The target is a thioredoxin family protein from an unclassified Salinibacterium: MTEQPTPRVRFELFTSAFCGSCHSARIVLGHAASVIPGAVVEEHDVAFDADYAEQHDITSTPTVIVRDAEGKQVFRAEGAPSMEQVLGAAALAIHD

The starting binder is a nanobody, numbered sequentially along its chain: QVQLVESGGGLVRTGGSLRLSCAASGSGLRVLYMKWYRQAPGLQREWIATIFRRLPPLYASSVEGRFTGSRENEETVYLYLNNLEPEDTAVYYCEVFDANSNRSYWGQGTQVTVSS

Computed backbone of the complex, before any changes:
Amino acid sequence: MTEQPTPRVRFELFTSAFCGSCHSARIVLGHAASVIPGAVVEEHDVAFDADYAEQHDITSTPTVIVRDAEGKQVFRAEGAPSMEQVLGAAALAIHD
Amino acid sequence: QVQLVESGGGLVRTGGSLRLSCAASGSGLRVLYMKWYRQAPGLQREWIATIFRRLPPLYASSVEGRFTGSRENEETVYLYLNNLEPEDTAVYYCEVFDANSNRSYWGQGTQVTVSS
Repeated sequence: MTEQPTPRVRFELFTSAFCGSCHSARIVLGHAASVIPGAVVEEHDVAFDADYAEQHDITSTPTVIVRDAEGKQVFRAEGAPSMEQVLGAAALAIHD
Repeated sequence: QVQLVESGGGLVRTGGSLRLSCAASGSGLRVLYMKWYRQAPGLQREWIATIFRRLPPLYASSVEGRFTGSRENEETVYLYLNNLEPEDTAVYYCEVFDANSNRSYWGQGTQVTVSS
């Protein structure tokens, strides 16, 4: 069990080996995490993390799920999301 | 289902100011962002600002420093247009992205006319 603090925003990126837009999604999420304090990106290869991907009904890659500090899904997108979608989802995840 | 209404446009002189507003309504609306665009006659629609709930707004370089976006609440935003120039003459449009439907919705626009 890790002892690291819980992130304020988690970007979960689901990828595969033959994924045309996964690089674009990686870039967008990486940038968003760099400008949002307490944000992290967790990448899950759907072949390697097959049970987790199935649990979340991942049917295409890339798929992005954005979660708040309690682990609740606040946004989900299939395909590479725009920067504004990612930032807007992070803004929803940040509680007051 | 989701409706947007822009307002606040009008005729102003060069150097003048206006406040535009955009109000979104609809059941189950969960706004990721609201954006402002404008379209001058014969030109393509131009993005000008993106307004988030708890992050600073983004601006196009053409308006940065003169226009200020703010959020009144989850469903209403303002765009303050300062130091207006004739080149700012356009129909100004609002877009809302709803996280629940995963779709954008647009208003019909509000006219801004800047005279010399």

All structures and outcomes here are computed predictions, not experimental measurements.

In the binder, Y33 (CDR1) rests against target E84 and Q85, while R53 (CDR2) grazes target A91. True or false: Y33F with R53N would cost some binding.

Result: False; predicted binding improves, and this mutant becomes the parent, the design to beat. F33 keeps tyrosine's contacts, so the hydroxyl seems dispensable, and N53 settles against A91. Binder T50 gains a hydrogen bond to target E84, while binder R30 loses one to the backbone of target V74. Either swap could be responsible.

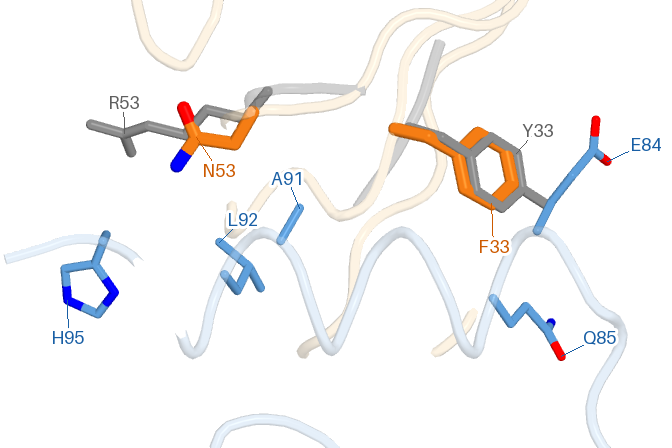
Y33F and R53N near target E84, Q85 and A91, with old side chains gray, new ones orange and target residues blue. Dashes in these pictures mark polar contacts in a single prediction; the text follows the consensus of the predictions, so the two can differ.

In CDR3, S101 has no steady contact and N102 only brushes target F75, R76 and A77. Would S101T with N102Q make a stronger or weaker binder?

Result: Stronger, by prediction, and both swaps carry forward. Q102 lies against F75 and hydrogen-bonds to the R76 backbone, and binder R30 regains its bond. T101 still makes no steady contact, so glutamine's extra reach is the likelier cause.

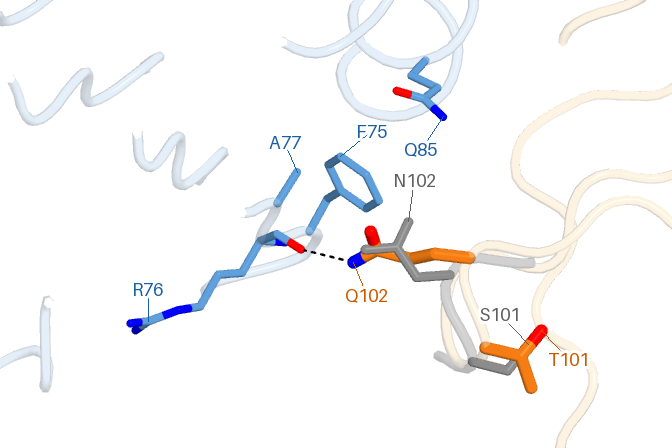
N102Q and S101T with target F75, R76, A77 and Q85.

L32 (CDR1) nestles among target F75, Q85, G88, A89 and L92, and L55 (CDR2) touches target L87, A91 and I94. What happens to binding with L32I and L55E?

Result: Predicted binding gets far weaker, and the parent stays. The mutant cannot be placed reliably on the target. Isoleucine branches closer to the backbone, and glutamate brings charge to a nonpolar patch; either could spoil the fit.

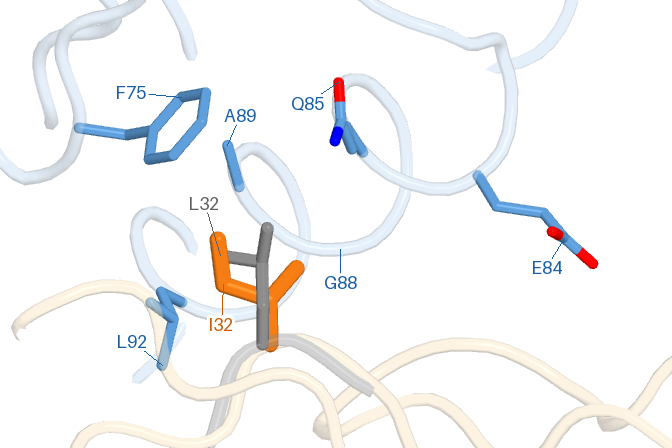
L32I laid onto the parent's pose, near target F75, Q85, G88, A89 and L92.

Framework-adjacent K35, at the end of CDR1, forms a salt bridge with target E84, and F97 (CDR3) leans on target Q85. Is K35R with F97Q enhancing, neutral or detrimental for affinity?

Result: Strongly enhancing in the prediction, making this the new parent. R35 keeps the bridge and Q97 hydrogen-bonds to Q85, although binder L32 loses touch with target L92. The amide of Q85 plausibly prefers a polar partner to a ring.

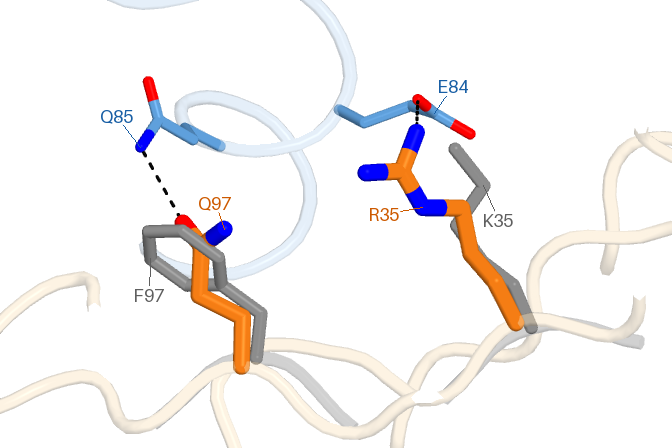
K35R and F97Q beside target E84 and Q85.

R54 (CDR2) touches target I94 and hydrogen-bonds to its backbone, as Q102 does to the backbone of target R76, beside F75. Does the R54K, Q102W mutant bind more tightly or more loosely than the parent?

Result: More loosely, as modelled, so it is dropped. K54 touches target I94 and D96, and W102 spreads over target F75, A77, P81 and Q85. Both backbone hydrogen bonds disappear, and broader contact apparently cannot replace them.

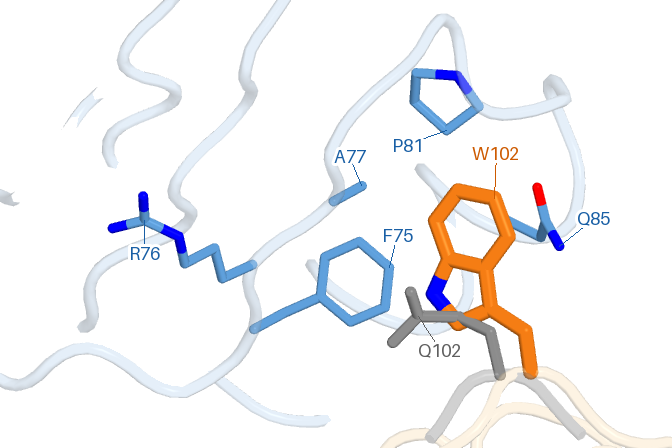
Q102W with target F75, R76, A77, P81 and Q85.

V31 (CDR1) skims target L92, and F52 (CDR2) covers target E84, L87 and G88. Does V31I with F52Y improve or worsen binding?

Result: It worsens predicted binding, and the parent stands. Both new residues touch what the old ones did, so the contacts do not explain the loss.

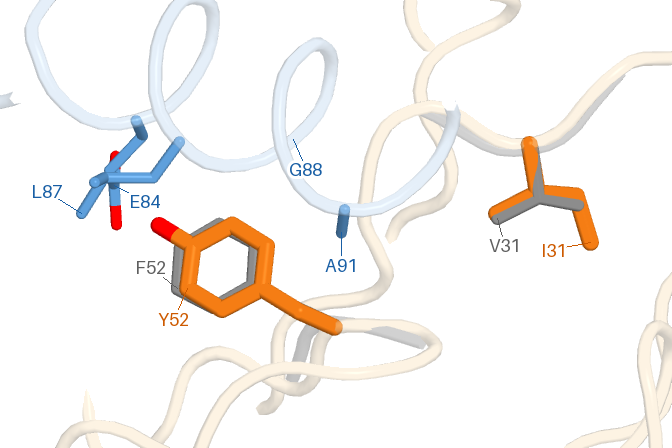
F52Y and V31I near target E84, L87, G88 and A91.

R35 pairs with target E84, and Q97 hydrogen-bonds to target Q85. True or false: R35K with Q97E would cost some binding.

Result: False; predicted binding is about the same, and the parent is kept. K35 retains the salt bridge, with less packing, and E97 retains the hydrogen bond. Those interactions seem to matter more than which residue supplies them.

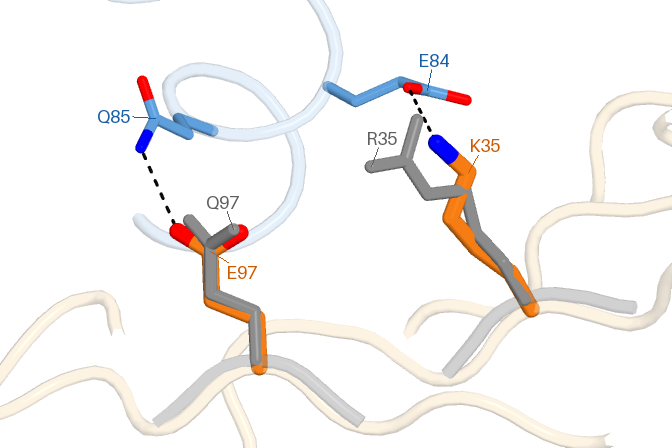
R35K and Q97E beside target E84 and Q85.

L32 sits among target F75, Q85, G88 and A89, and F52 lies over target E84, L87 and G88. Would L32N with F52L make a stronger or weaker binder?

Result: Far weaker, by prediction, and neither swap is kept. No dependable bound arrangement emerges. A polar amide probably suits leucine's largely nonpolar niche poorly, and losing the ring at 52 may add to the damage.

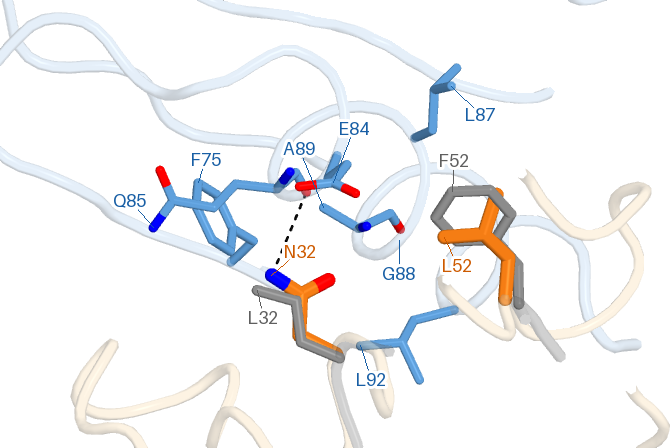
L32N and F52L near target F75, Q85, L87, G88 and A89.

R54 hydrogen-bonds to the backbone of target I94, and Q97 to target Q85. What happens with R54L and Q97S?

Result: Predicted binding gets weaker, leaving the parent in place. L54 touches target I94 and H95, but its side chain cannot hydrogen-bond. S97 has no lasting contact, probably being too short to reach Q85.

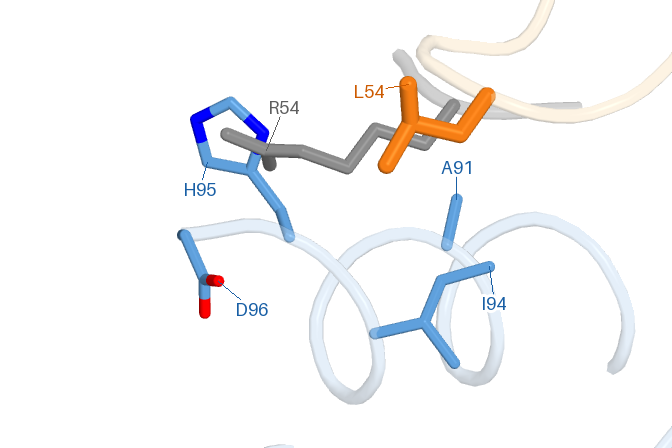
R54L with target A91, I94, H95 and D96.

R35 bridges to target E84, while R54 holds the backbone of target I94. How would you classify R35G with R54Y: enhancing, neutral or detrimental?

Result: Strongly detrimental to predicted affinity, so it is discarded. Glycine has no side chain to offer E84, and Y54 lies against target H95 instead of I94. Binder R30 and T50 also lose their hydrogen bonds, suggesting the disturbance spreads beyond the swapped positions.

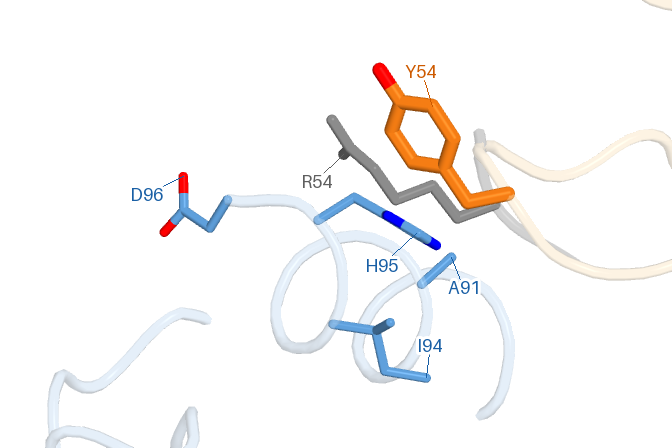
R54Y with target A91, I94, H95 and D96.

F52 spans target E84, L87 and G88, and L55 meets target L87 and A91. Does the F52L, L55I mutant bind more tightly or more loosely?

Result: More loosely, in the model, and the parent remains. I55 preserves leucine's contacts, but L52 reaches only L87, so lost coverage of the helix is the likely cost. Since F52L allows a bound pose here, L32N looks the more disruptive half of that earlier pair.

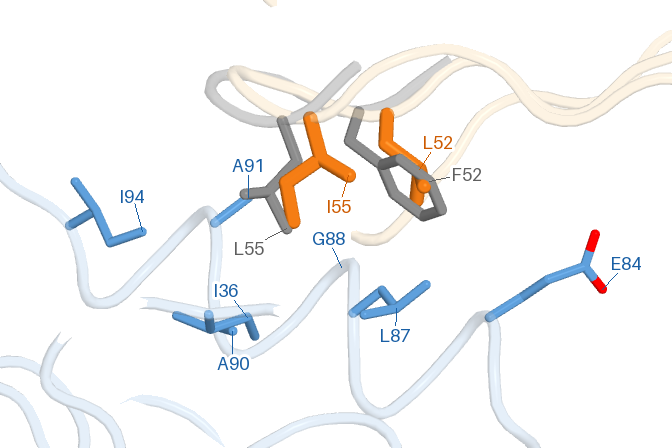
L55I and F52L near target E84, L87, G88 and A91.

F33 rests against target E84 and Q85, and Q97 hydrogen-bonds to Q85. Does restoring the starting residues, with F33Y and Q97F, improve or worsen binding?

Result: It greatly worsens predicted binding, so neither reversal is adopted. Y33 keeps the same neighbors and binder L32 regains target L92, but F97 merely leans on Q85. The lost hydrogen bond is the likeliest cause, though the hydroxyl at 33 may contribute.

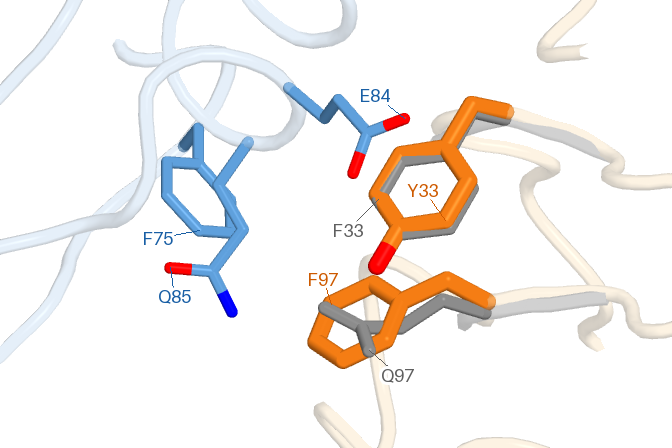
F33Y and Q97F with target F75, E84 and Q85.

L32 fits against target F75, Q85, G88 and A89, and neighboring F33 against target E84 and Q85. True or false: L32I with F33M would cost some binding.

Result: True; much predicted binding is lost, and the parent holds. The binder shifts, moving I32 to target A91 and L92 and leaving M33 without a steady partner. Binder L55, P56 and L58 pick up target A90, V35 and M83 respectively, but binder R30 and Q97 lose their hydrogen bonds and R54 leaves target I94. The original CDR1 pair probably helps fix the binder's position.

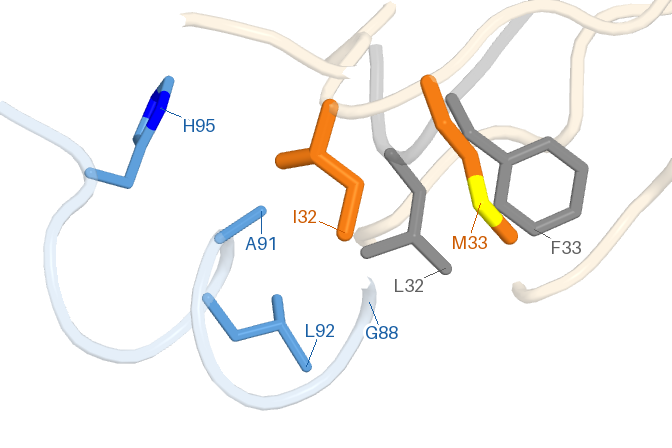
L32I and F33M with the parent laid onto the mutant's pose, near target G88, A91, L92 and H95.

L32 lies between target F75 and the helix bearing Q85, G88 and A89, while L58 (CDR2) just grazes target E84 and L87. Would L32V with L58G make a stronger or weaker binder?

Result: Far weaker, as computed, and it is set aside. Where this mutant sits is uncertain. Valine is shorter than leucine and, like isoleucine, branches early, so it may fill the niche badly. Glycine could also loosen CDR2.

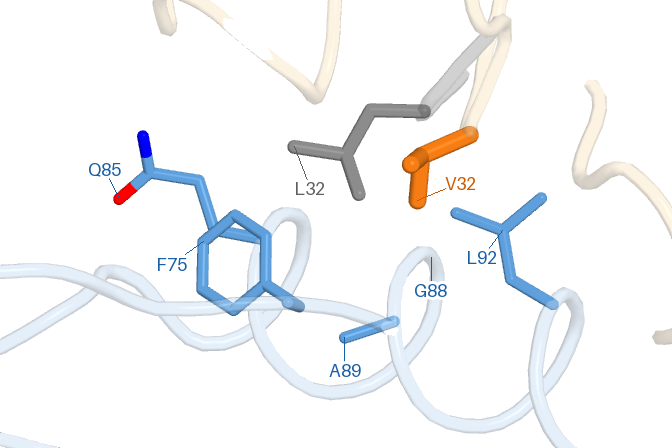
L32V laid onto the parent's pose, near target F75, Q85, G88, A89 and L92.

R30 (CDR1) hydrogen-bonds to the backbone of target V74, and T50 (CDR2) to target E84. What happens with R30Y and T50L?

Result: Predicted binding gets much weaker, and the parent is unchanged. Y30 lies against target L92, L50 touches E84 without bonding, and binder F52 trades E84 for target A91. Losing both hydrogen bonds probably hurts, especially with a nonpolar leucine left beside a carboxylate.

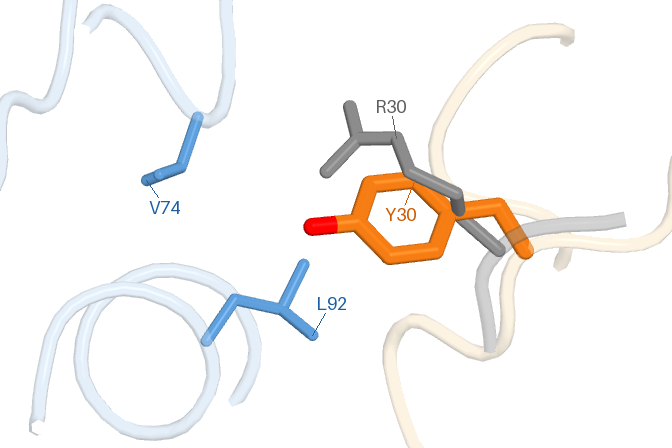
R30Y with target V74 and L92.

R35 forms its salt bridge with target E84, whereas R103 (CDR3) has no regular target contact. Is R35K with R103E enhancing, neutral or detrimental?

Result: Neutral in the prediction, so the parent stays. K35 again keeps the bridge, and E103 remains off the interface, which likely explains why reversing its charge is tolerated. Lysine's adequacy also suggests that F97Q supplied most of the earlier gain from K35R with F97Q.

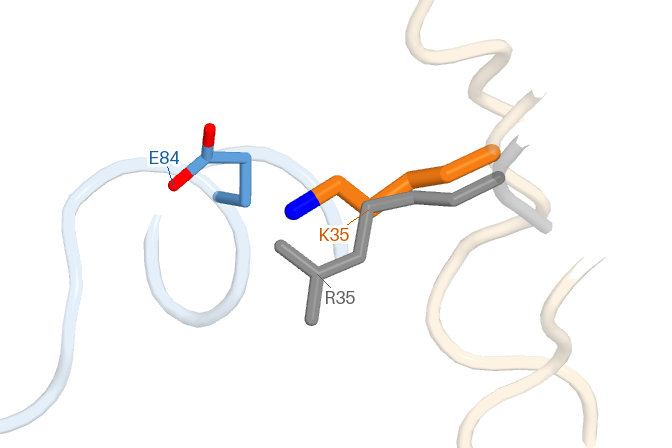
R35K beside target E84.

L32 contacts target F75, Q85, G88 and A89, and L55 contacts target L87 and A91. Does the L32I, L55H mutant bind more tightly or more loosely?

Result: Much more loosely, by prediction, and it is not kept. No trustworthy pose is found. Polar histidine may suit its nonpolar patch poorly, but L32I fares badly with every companion swap tried, making it the main suspect.

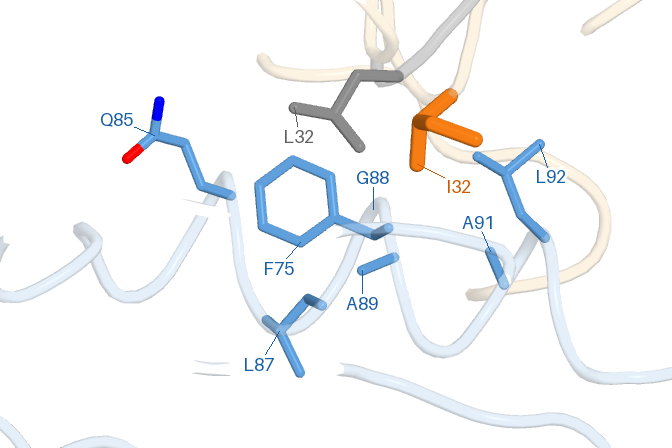
L32I laid onto the parent's pose, near target F75, Q85, G88, A89 and L92.

The best design overall carries Y33F, K35R, R53N, F97Q, S101T and N102Q. It is predicted to bind far better than the start, with a confidently modelled interface: QVQLVESGGGLVRTGGSLRLSCAASGSGLRVLFMRWYRQAPGLQREWIATIFNRLPPLYASSVEGRFTGSRENEETVYLYLNNLEPEDTAVYYCEVQDANTQRSYWGQGTQVTVSS

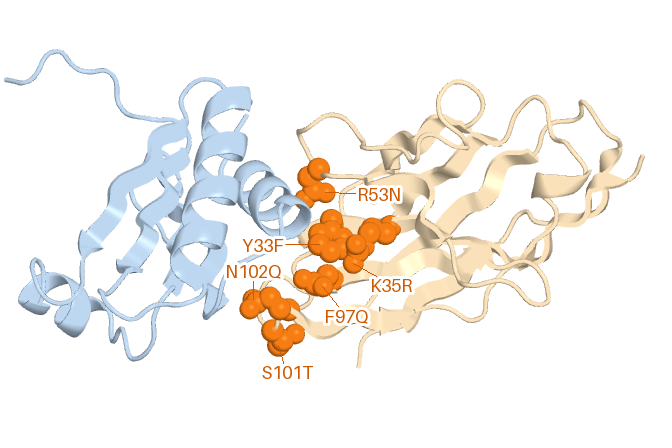
The final complex, with the target pale blue, the binder pale orange and side chains that differ from the start as orange spheres.

The predictions favor a binder that covers the target's helix around E84 to A91 with nonpolar side chains and surrounds them with polar bonds. Because swaps came in pairs, each position's preference is an inference. For packing, the favored binder residues are leucine at 32, phenylalanine at 33 and 52, and an aliphatic residue such as leucine at 55.

Target E84 is best met by arginine or lysine at binder 35 and threonine at 50, and target Q85 by glutamine or glutamate at 97. Binder R30, Q102 and R54 supply hydrogen bonds to the target backbone at V74, R76 and I94 respectively. The predictions argue against replacing L32, even with a close relative, shrinking the ring at 52, putting polar groups at 55, or trading these hydrogen bonds for bulkier nonpolar contact.